Side-chain replacements in a nanobody against a DUF6852 protein

The target was a DUF6852 domain-containing protein from Saprospiraceae.

Target sequence, possibly one domain of the protein: MIQLDQIVAVNSKDTLYKAVASKSNGLILEDLSTGINGFFSGRLYQISPLDSMGLYILGGTMPLKEVYEIFISKEAEIPIPIETATEEEMKLFFQTIIPDYDPYKVKHRDMKKCLRWYHQLKQFSLIKKEENVSE

Starting nanobody, numbered sequentially along the chain: DVQLVESGGGLVQAGGSLGLSCAASGTIIKGRVLGWYRQAPGKQREMVATSFSASLAIYADSAKGRFTISRDNAKNTVYLQMNSLKPEDTAVYYCNYIDFFLGDDRLDYWGQGTQVTVSS

Structure prediction before any mutation:
Amino acid sequence: MIQLDQIVAVNSKDTLYKAVASKSNGLILEDLSTGINGFFSGRLYQISPLDSMGLYILGGTMPLKEVYEIFISKEAEIPIPIETATEEEMKLFFQTIIPDYDPYKVKHRDMKKCLRWYHQLKQFSLIKKEENVSE
Amino acid sequence: DVQLVESGGGLVQAGGSLGLSCAASGTIIKGRVLGWYRQAPGKQREMVATSFSASLAIYADSAKGRFTISRDNAKNTVYLQMNSLKPEDTAVYYCNYIDFFLGDDRLDYWGQGTQVTVSS
Repeated sequence: MIQLDQIVAVNSKDTLYKAVASKSNGLILEDLSTGINGFFSGRLYQISPLDSMGLYILGGTMPLKEVYEIFISKEAEIPIPIETATEEEMKLFFQTIIPDYDPYKVKHRDMKKCLRWYHQLKQFSLIKKEENVSE
Repeated sequence: DVQLVESGGGLVQAGGSLGLSCAASGTIIKGRVLGWYRQAPGKQREMVATSFSASLAIYADSAKGRFTISRDNAKNTVYLQMNSLKPEDTAVYYCNYIDFFLGDDRLDYWGQGTQVTVSS
């Protein structure tokens, strides 16, 4: 079970935010890691709900929610790397778990961000395993 | 393919109201960022309203308190209710839908636009 309905990313920021309130030209966002609220102008920042985000795959895109569902389903077999894993470890991981990912468009820094967010979302119980499949 | 079709534009007297709608096909709008923009002759296209979710939206200062963006996920449609219209609201209104990606890339999808004319 994955709950991303209030979670947003902000361009140039590595952390995730919870959308708290709206104002005229932007949003009040709470930094998920620090709990600190700040105003983010829609003119100055790209504010991207995780529910609207995708990963490039060959021939199309995969919703980030689906990517994380795959991570959850495979985690007992294949440990999910932390963001300090080597580039080679991350590439091997993505090749294994999402074999259709687009290696031209998905960069090392995108893999790091994807993994950092996964672990942050787990830490805050926004990602929970649902027991539907025996591994 | 994603397509957006606006409707509801027309001629209206100052002080009047008008409701715009934008039906999406080729995708679903749930969980997505949707917006209304407008462009008056000789001016740049400007944001009027952006919906981040069913409960979370931002508005340009010129629209705040008069315009309301809403969505109906079941009908795959986004709306703009415009009240207390002024001649300066005269413009072509466009709806917009955005896909985001991990690399901060985005793809914007636009409708053809609908004309709103507010007479004094």

Every structure and binding outcome described here was computed, not measured.

1. The binder bearing L56F/A57L was predicted to stick to the target about as well as the starting design. In CDR2, L56 had rested on target A21 and L27, and phenylalanine extended this contact to target Q6, A19 and V20. Position 57 kept its hydrogen bond to target S22, made through the backbone and so available to either residue. The wider contact brought no evident gain, and the starting sequence remained the working design.

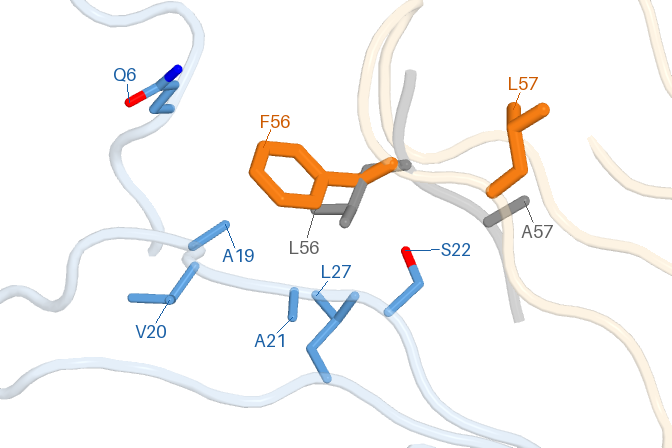
L56F/A57L beside target Q6, A19, V20, A21, S22 and L27, with old side chains in gray, new ones in orange and target residues in blue. Each close-up shows one of several predicted models, with close polar atoms joined by dashes; some don't hold up in repeat predictions, and the text doesn't count them.

2. For the G31K/L102V variant, the computed binding affinity improved. In CDR3, L102 had lain against target M53, D110, K113, C114 and W117. The shorter valine gave up K113 and C114, reached target L64 and formed a backbone hydrogen bond with target G54. In CDR1, glycine 31 had scarcely met the target, and lysine put a positive charge near target K65. Valine therefore seemed the likelier source of the gain, though neither replacement was tested alone. Both entered the working design.

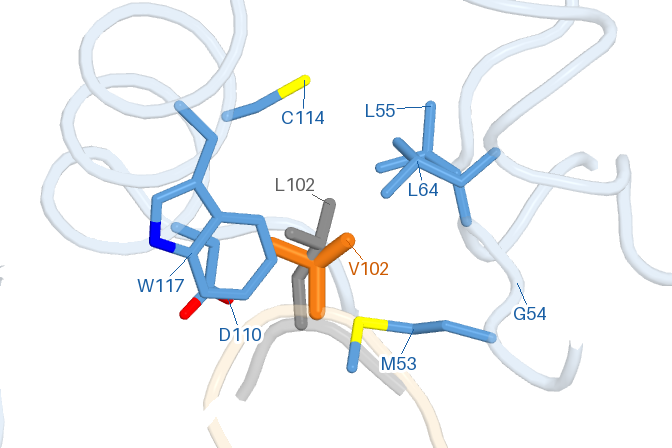
L102V among target M53, G54, L55, L64, D110, C114 and W117.

3. The D99Y variant's engagement with the target likely remained steady. The CDR3 aspartate had made no lasting contact, whereas tyrosine leaned on target G54 and T61. Covering more surface was again not enough to improve the prediction, and the working design kept D99.

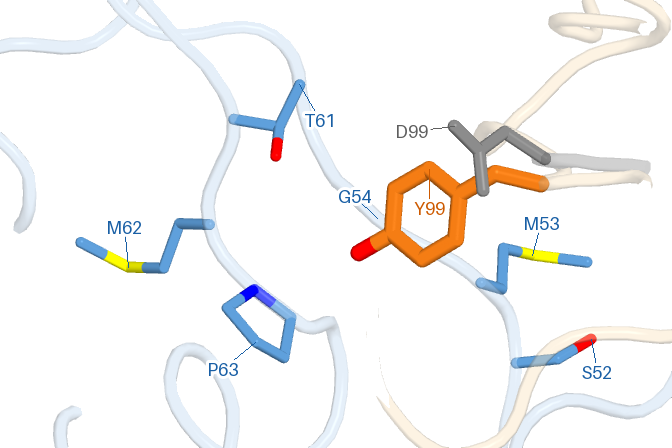
D99Y near target G54, T61 and their neighbors.

4. The binder bearing F52Y was predicted to stick better than the working design. This CDR2 phenylalanine had touched target L27, I47 and P49, and tyrosine kept only the first two. Its hydroxyl makes the ring's edge more polar while preserving a flat face for hydrophobic partners, but no new hydrogen bond appeared, so the contacts did not explain the gain. Y52 was carried forward.

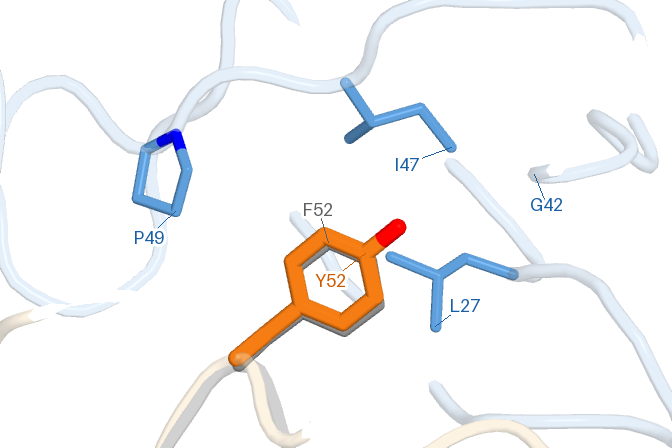
F52Y beside target L27, G42, I47 and P49.

5. For the F100L variant, the modelled affinity held steady. The CDR3 ring had spanned target Q46, S48, P49 and M53. Leucine retained only S48 and the backbone hydrogen bond with target G54, while binder L56 lost touch with target A21 and S22. A smaller hydrophobic side chain apparently sufficed here, but it offered no advantage and F100 stayed.

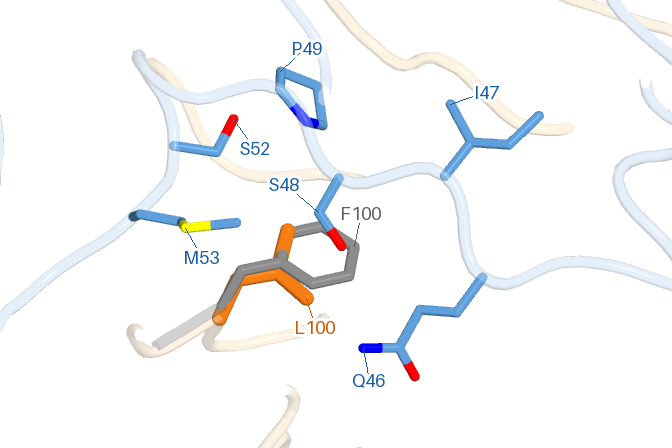
F100L with target Q46, I47, S48, P49, S52 and M53.

6. The Y52P/D105F variant's engagement likely faded sharply. Proline at 52 still met target L27 but no longer reached I47. In CDR3, D105 had formed a hydrogen bond to target Y56, which phenylalanine exchanged for nonpolar contact. Either loss could have mattered, as could proline's restriction of the CDR2 backbone. Neither replacement was kept.

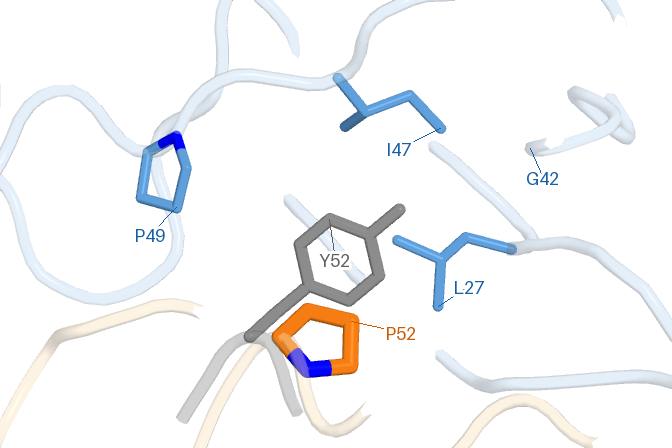
Y52P beside target L27, G42, I47 and P49.

7. The binder bearing V33I/L56D was expected to stick far worse than the working design. Isoleucine at CDR1 position 33 sat on target P49, just as valine had. L56 had covered target A19, A21, S22 and L27, all of which aspartate merely grazed. Placing a charge against this largely nonpolar strand surface was the more plausible cause, although the pairing left that unproven. The working design was unchanged.

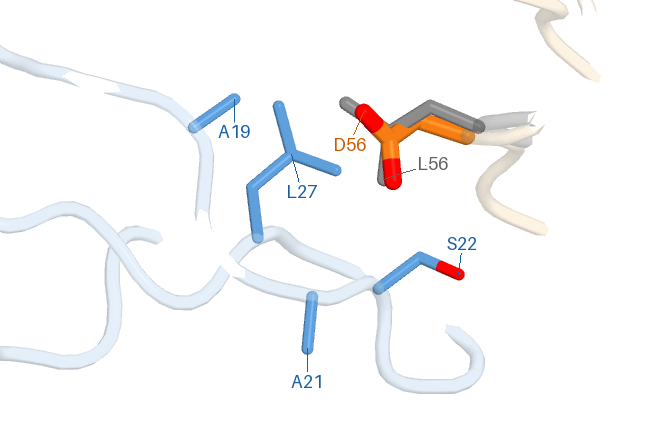
L56D facing target A19, A21, S22 and L27.

8. For the Y59G/G103L variant, the predicted affinity declined. Both original residues had made only marginal contact. Glycine at 59 in CDR2 formed a backbone hydrogen bond with target S24, and leucine at 103 in CDR3 lay against target R109, D110 and K113. However, binder V102 lost its contact with target M53 and its backbone bond with G54, and binder D104 lost its salt bridge to target K113. Bulk at 103 may have displaced its neighbors, though removing Y59 could also have contributed. The pair was discarded.

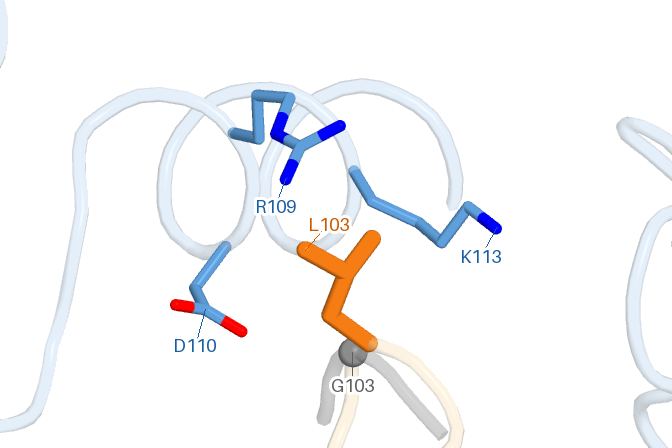
G103L next to target R109, D110 and K113.

9. The F101I/R106Y variant's engagement likely stayed about the same. Isoleucine at CDR3 position 101 preserved the ring's contacts with target Y56 and T61 but not G54, and tyrosine at 106 only brushed target Q46, as arginine had. Binder F100 gained a backbone hydrogen bond with target S52. An aromatic ring at 101 thus seemed dispensable, but the working design stood.

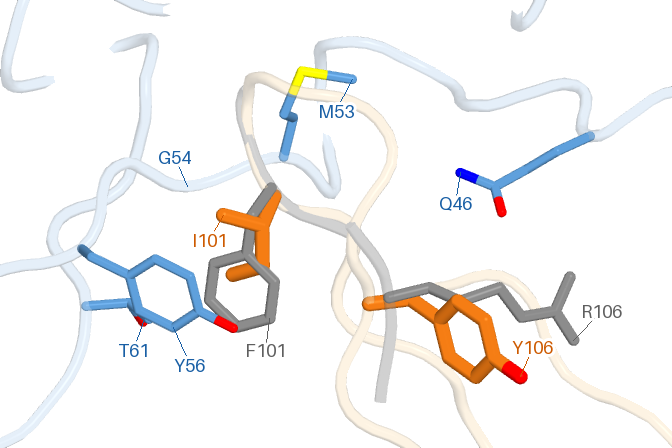
F101I/R106Y with target Q46, M53, G54, Y56 and T61.

10. The binder bearing Y52P/G103Y was predicted to stick far worse than the working design. Y52 had rested on target L27 and I47, with G103 just within reach of target D110 and K113. The variant could not be placed reliably on the target, so there were no new contacts to interpret. It was dropped, and suspicion of proline at 52 grew, though it had again come with a second replacement.

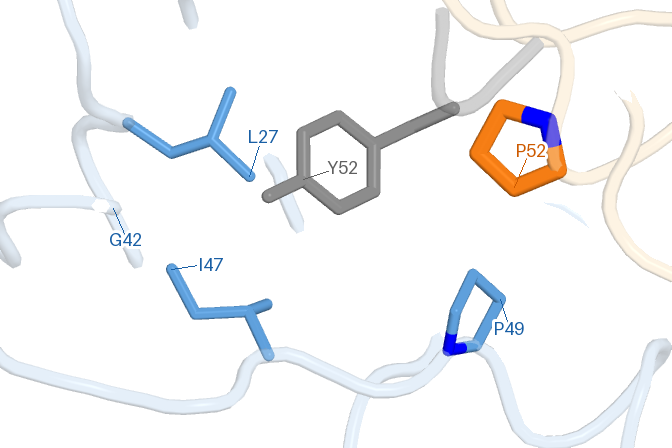
Y52P shown with target L27, G42, I47 and P49.

11. For the F100R/G103T variant, the computed affinity declined. Arginine at 100 added hydrogen bonds to target Q46 and S48 but gave up the ring's contact with P49. Threonine at 103 pressed on target Y56 and D110, where glycine had contributed little. Binder V102 gained a backbone bond to target K113 but left M53 and W117, and binder D104 left target N11. The new polar bonds apparently did not repay the lost packing, and neither replacement was retained.

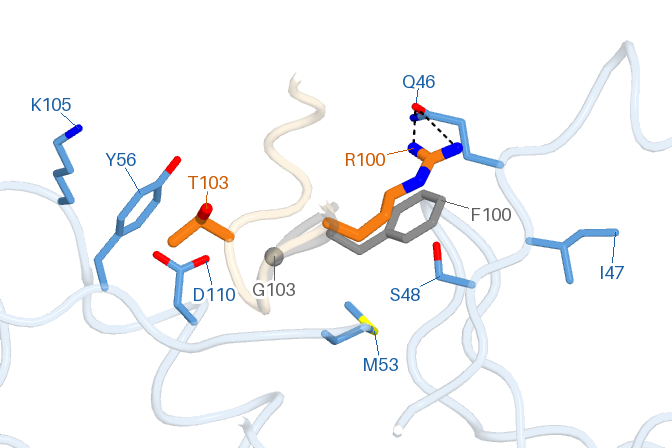
F100R/G103T among target Q46, S48, M53, Y56 and D110.

12. The K31L/F101K variant's engagement likely intensified. K31 had touched target D51 but also lain near target K65; leucine made no stable contact and removed that pairing of like charges. Nearby, binder I29 settled on target S52 and P63, and binder K30 on target D51. Lysine at 101 lost the ring's contact with target G54, stayed against Y56 and formed a hydrogen bond to T61, a role suited to its long carbon chain and polar tip. Either replacement could have supplied the gain, and both joined the working design.

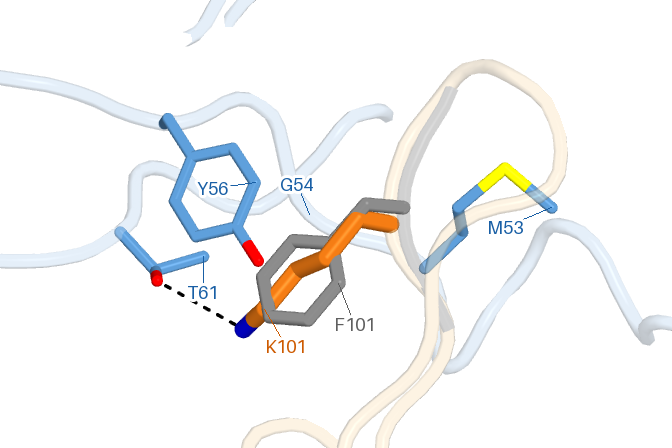
F101K beside target M53, G54, Y56 and T61.

13. The binder bearing K30S/K101L was expected to stick much less well than the working design. In CDR1, K30 had contacted target S52 and formed a salt bridge with D51, and serine did neither. Binder I29 and R32 also lost contacts. Leucine at 101 touched target G54, L55, Y56 and T61 but could not make lysine's hydrogen bond. Since nonpolar residues had been tolerated at 101, the loosened CDR1 was a reasonable suspect, though the effects were not separated. Both lysines stayed.

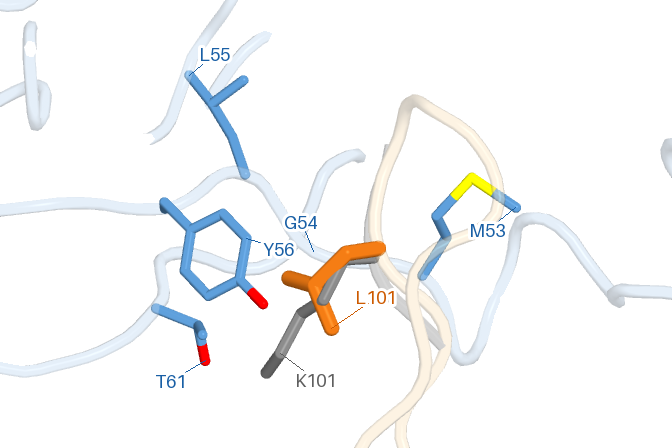
K101L beside target M53, G54, L55, Y56 and T61.

14. For the Y52L/I58V variant, the modelled affinity fell steeply. Leucine at 52 kept target L27 but exchanged I47 for P49, while valine at 58 met target N25, G26 and L27, as isoleucine had. New hydrogen bonds formed to target S24 and N25, yet binder K30 lost its salt bridge with target D51 and binder I29 left target S52. Shrinking two CDR2 side chains may have shifted the binder at CDR1's expense. The variant was set aside.

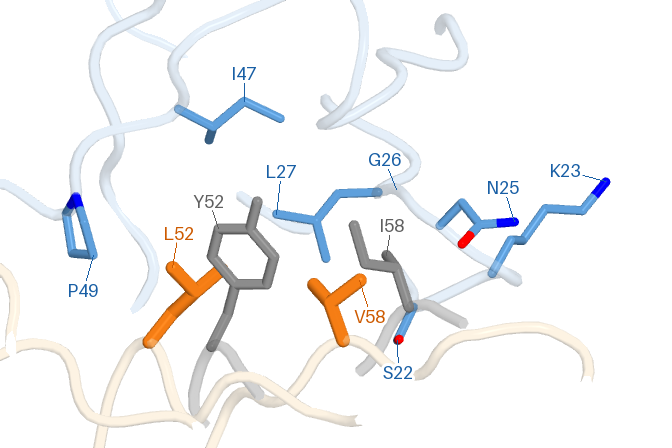
Y52L/I58V with target N25, G26, L27, I47 and P49.

15. The F100T variant's engagement likely faded greatly. Threonine only skimmed the surface around target Q46, S48 and M53 that phenylalanine had covered, and the backbone hydrogen bond with target G54 disappeared. Binder I29 and K30 lost contacts too. As leucine had been tolerated in an earlier working design, threonine was probably too short, too polar or too closely branched to the backbone for this site. F100 was retained.

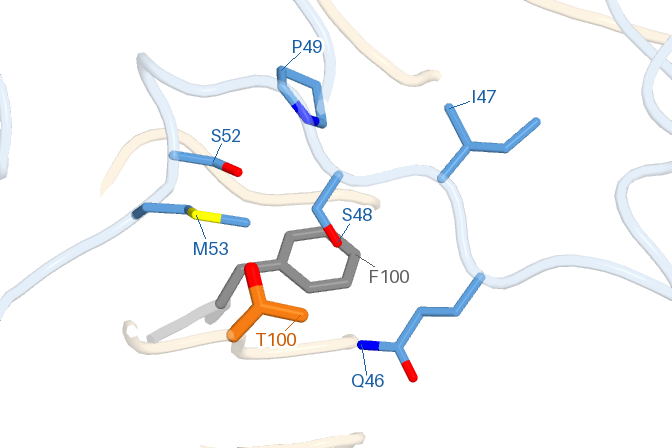
F100T with target Q46, I47, S48, P49, S52 and M53.

The best design overall was variant 12, which differed from the start by G31L/F52Y/F101K/L102V. It was predicted to bind far better than the starting nanobody, with a confidently modelled interface.

Final sequence: DVQLVESGGGLVQAGGSLGLSCAASGTIIKLRVLGWYRQAPGKQREMVATSYSASLAIYADSAKGRFTISRDNAKNTVYLQMNSLKPEDTAVYYCNYIDFKVGDDRLDYWGQGTQVTVSS

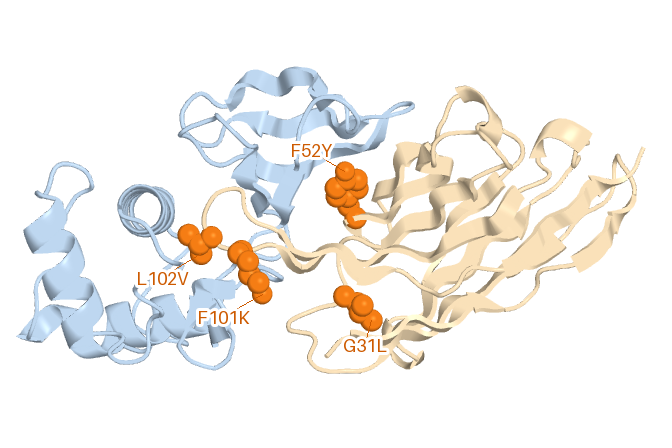
The whole final complex, with the target in pale blue, the binder in pale orange and side chains that differ from the start as orange spheres.

In CDR3, the predictions favored a sizeable hydrophobic residue at 100, phenylalanine or leucine, over the surface around target S48. They also favored backbone hydrogen bonds from binder positions 100 and 102 to target G54. Valine at 102 and lysine at 101, the latter against target Y56 and T61, each arrived in a successful pair. The best design also retained glycine at 103 and aspartates at 104 and 105, which met target K113 and Y56 respectively.

In CDR2, the favored arrangement was tyrosine at 52 against target L27 and I47, with hydrophobic residues at 56 and 58 covering the stretch from target A19 to L27. In CDR1, it was binder K30 and R32 forming salt bridges with target D51, flanked by nonpolar I29 and V33, with no positive charge at 31 near target K65.

The clearest thing to avoid was threonine at 100. On the weaker evidence of paired replacements, the predictions also disfavored proline or leucine at 52, aspartate at 56, arginine at 100, loss of the lysine at 30 and larger residues at 103. Extra contacts alone were a poor guide to predicted binding, especially when they came at the cost of existing ones.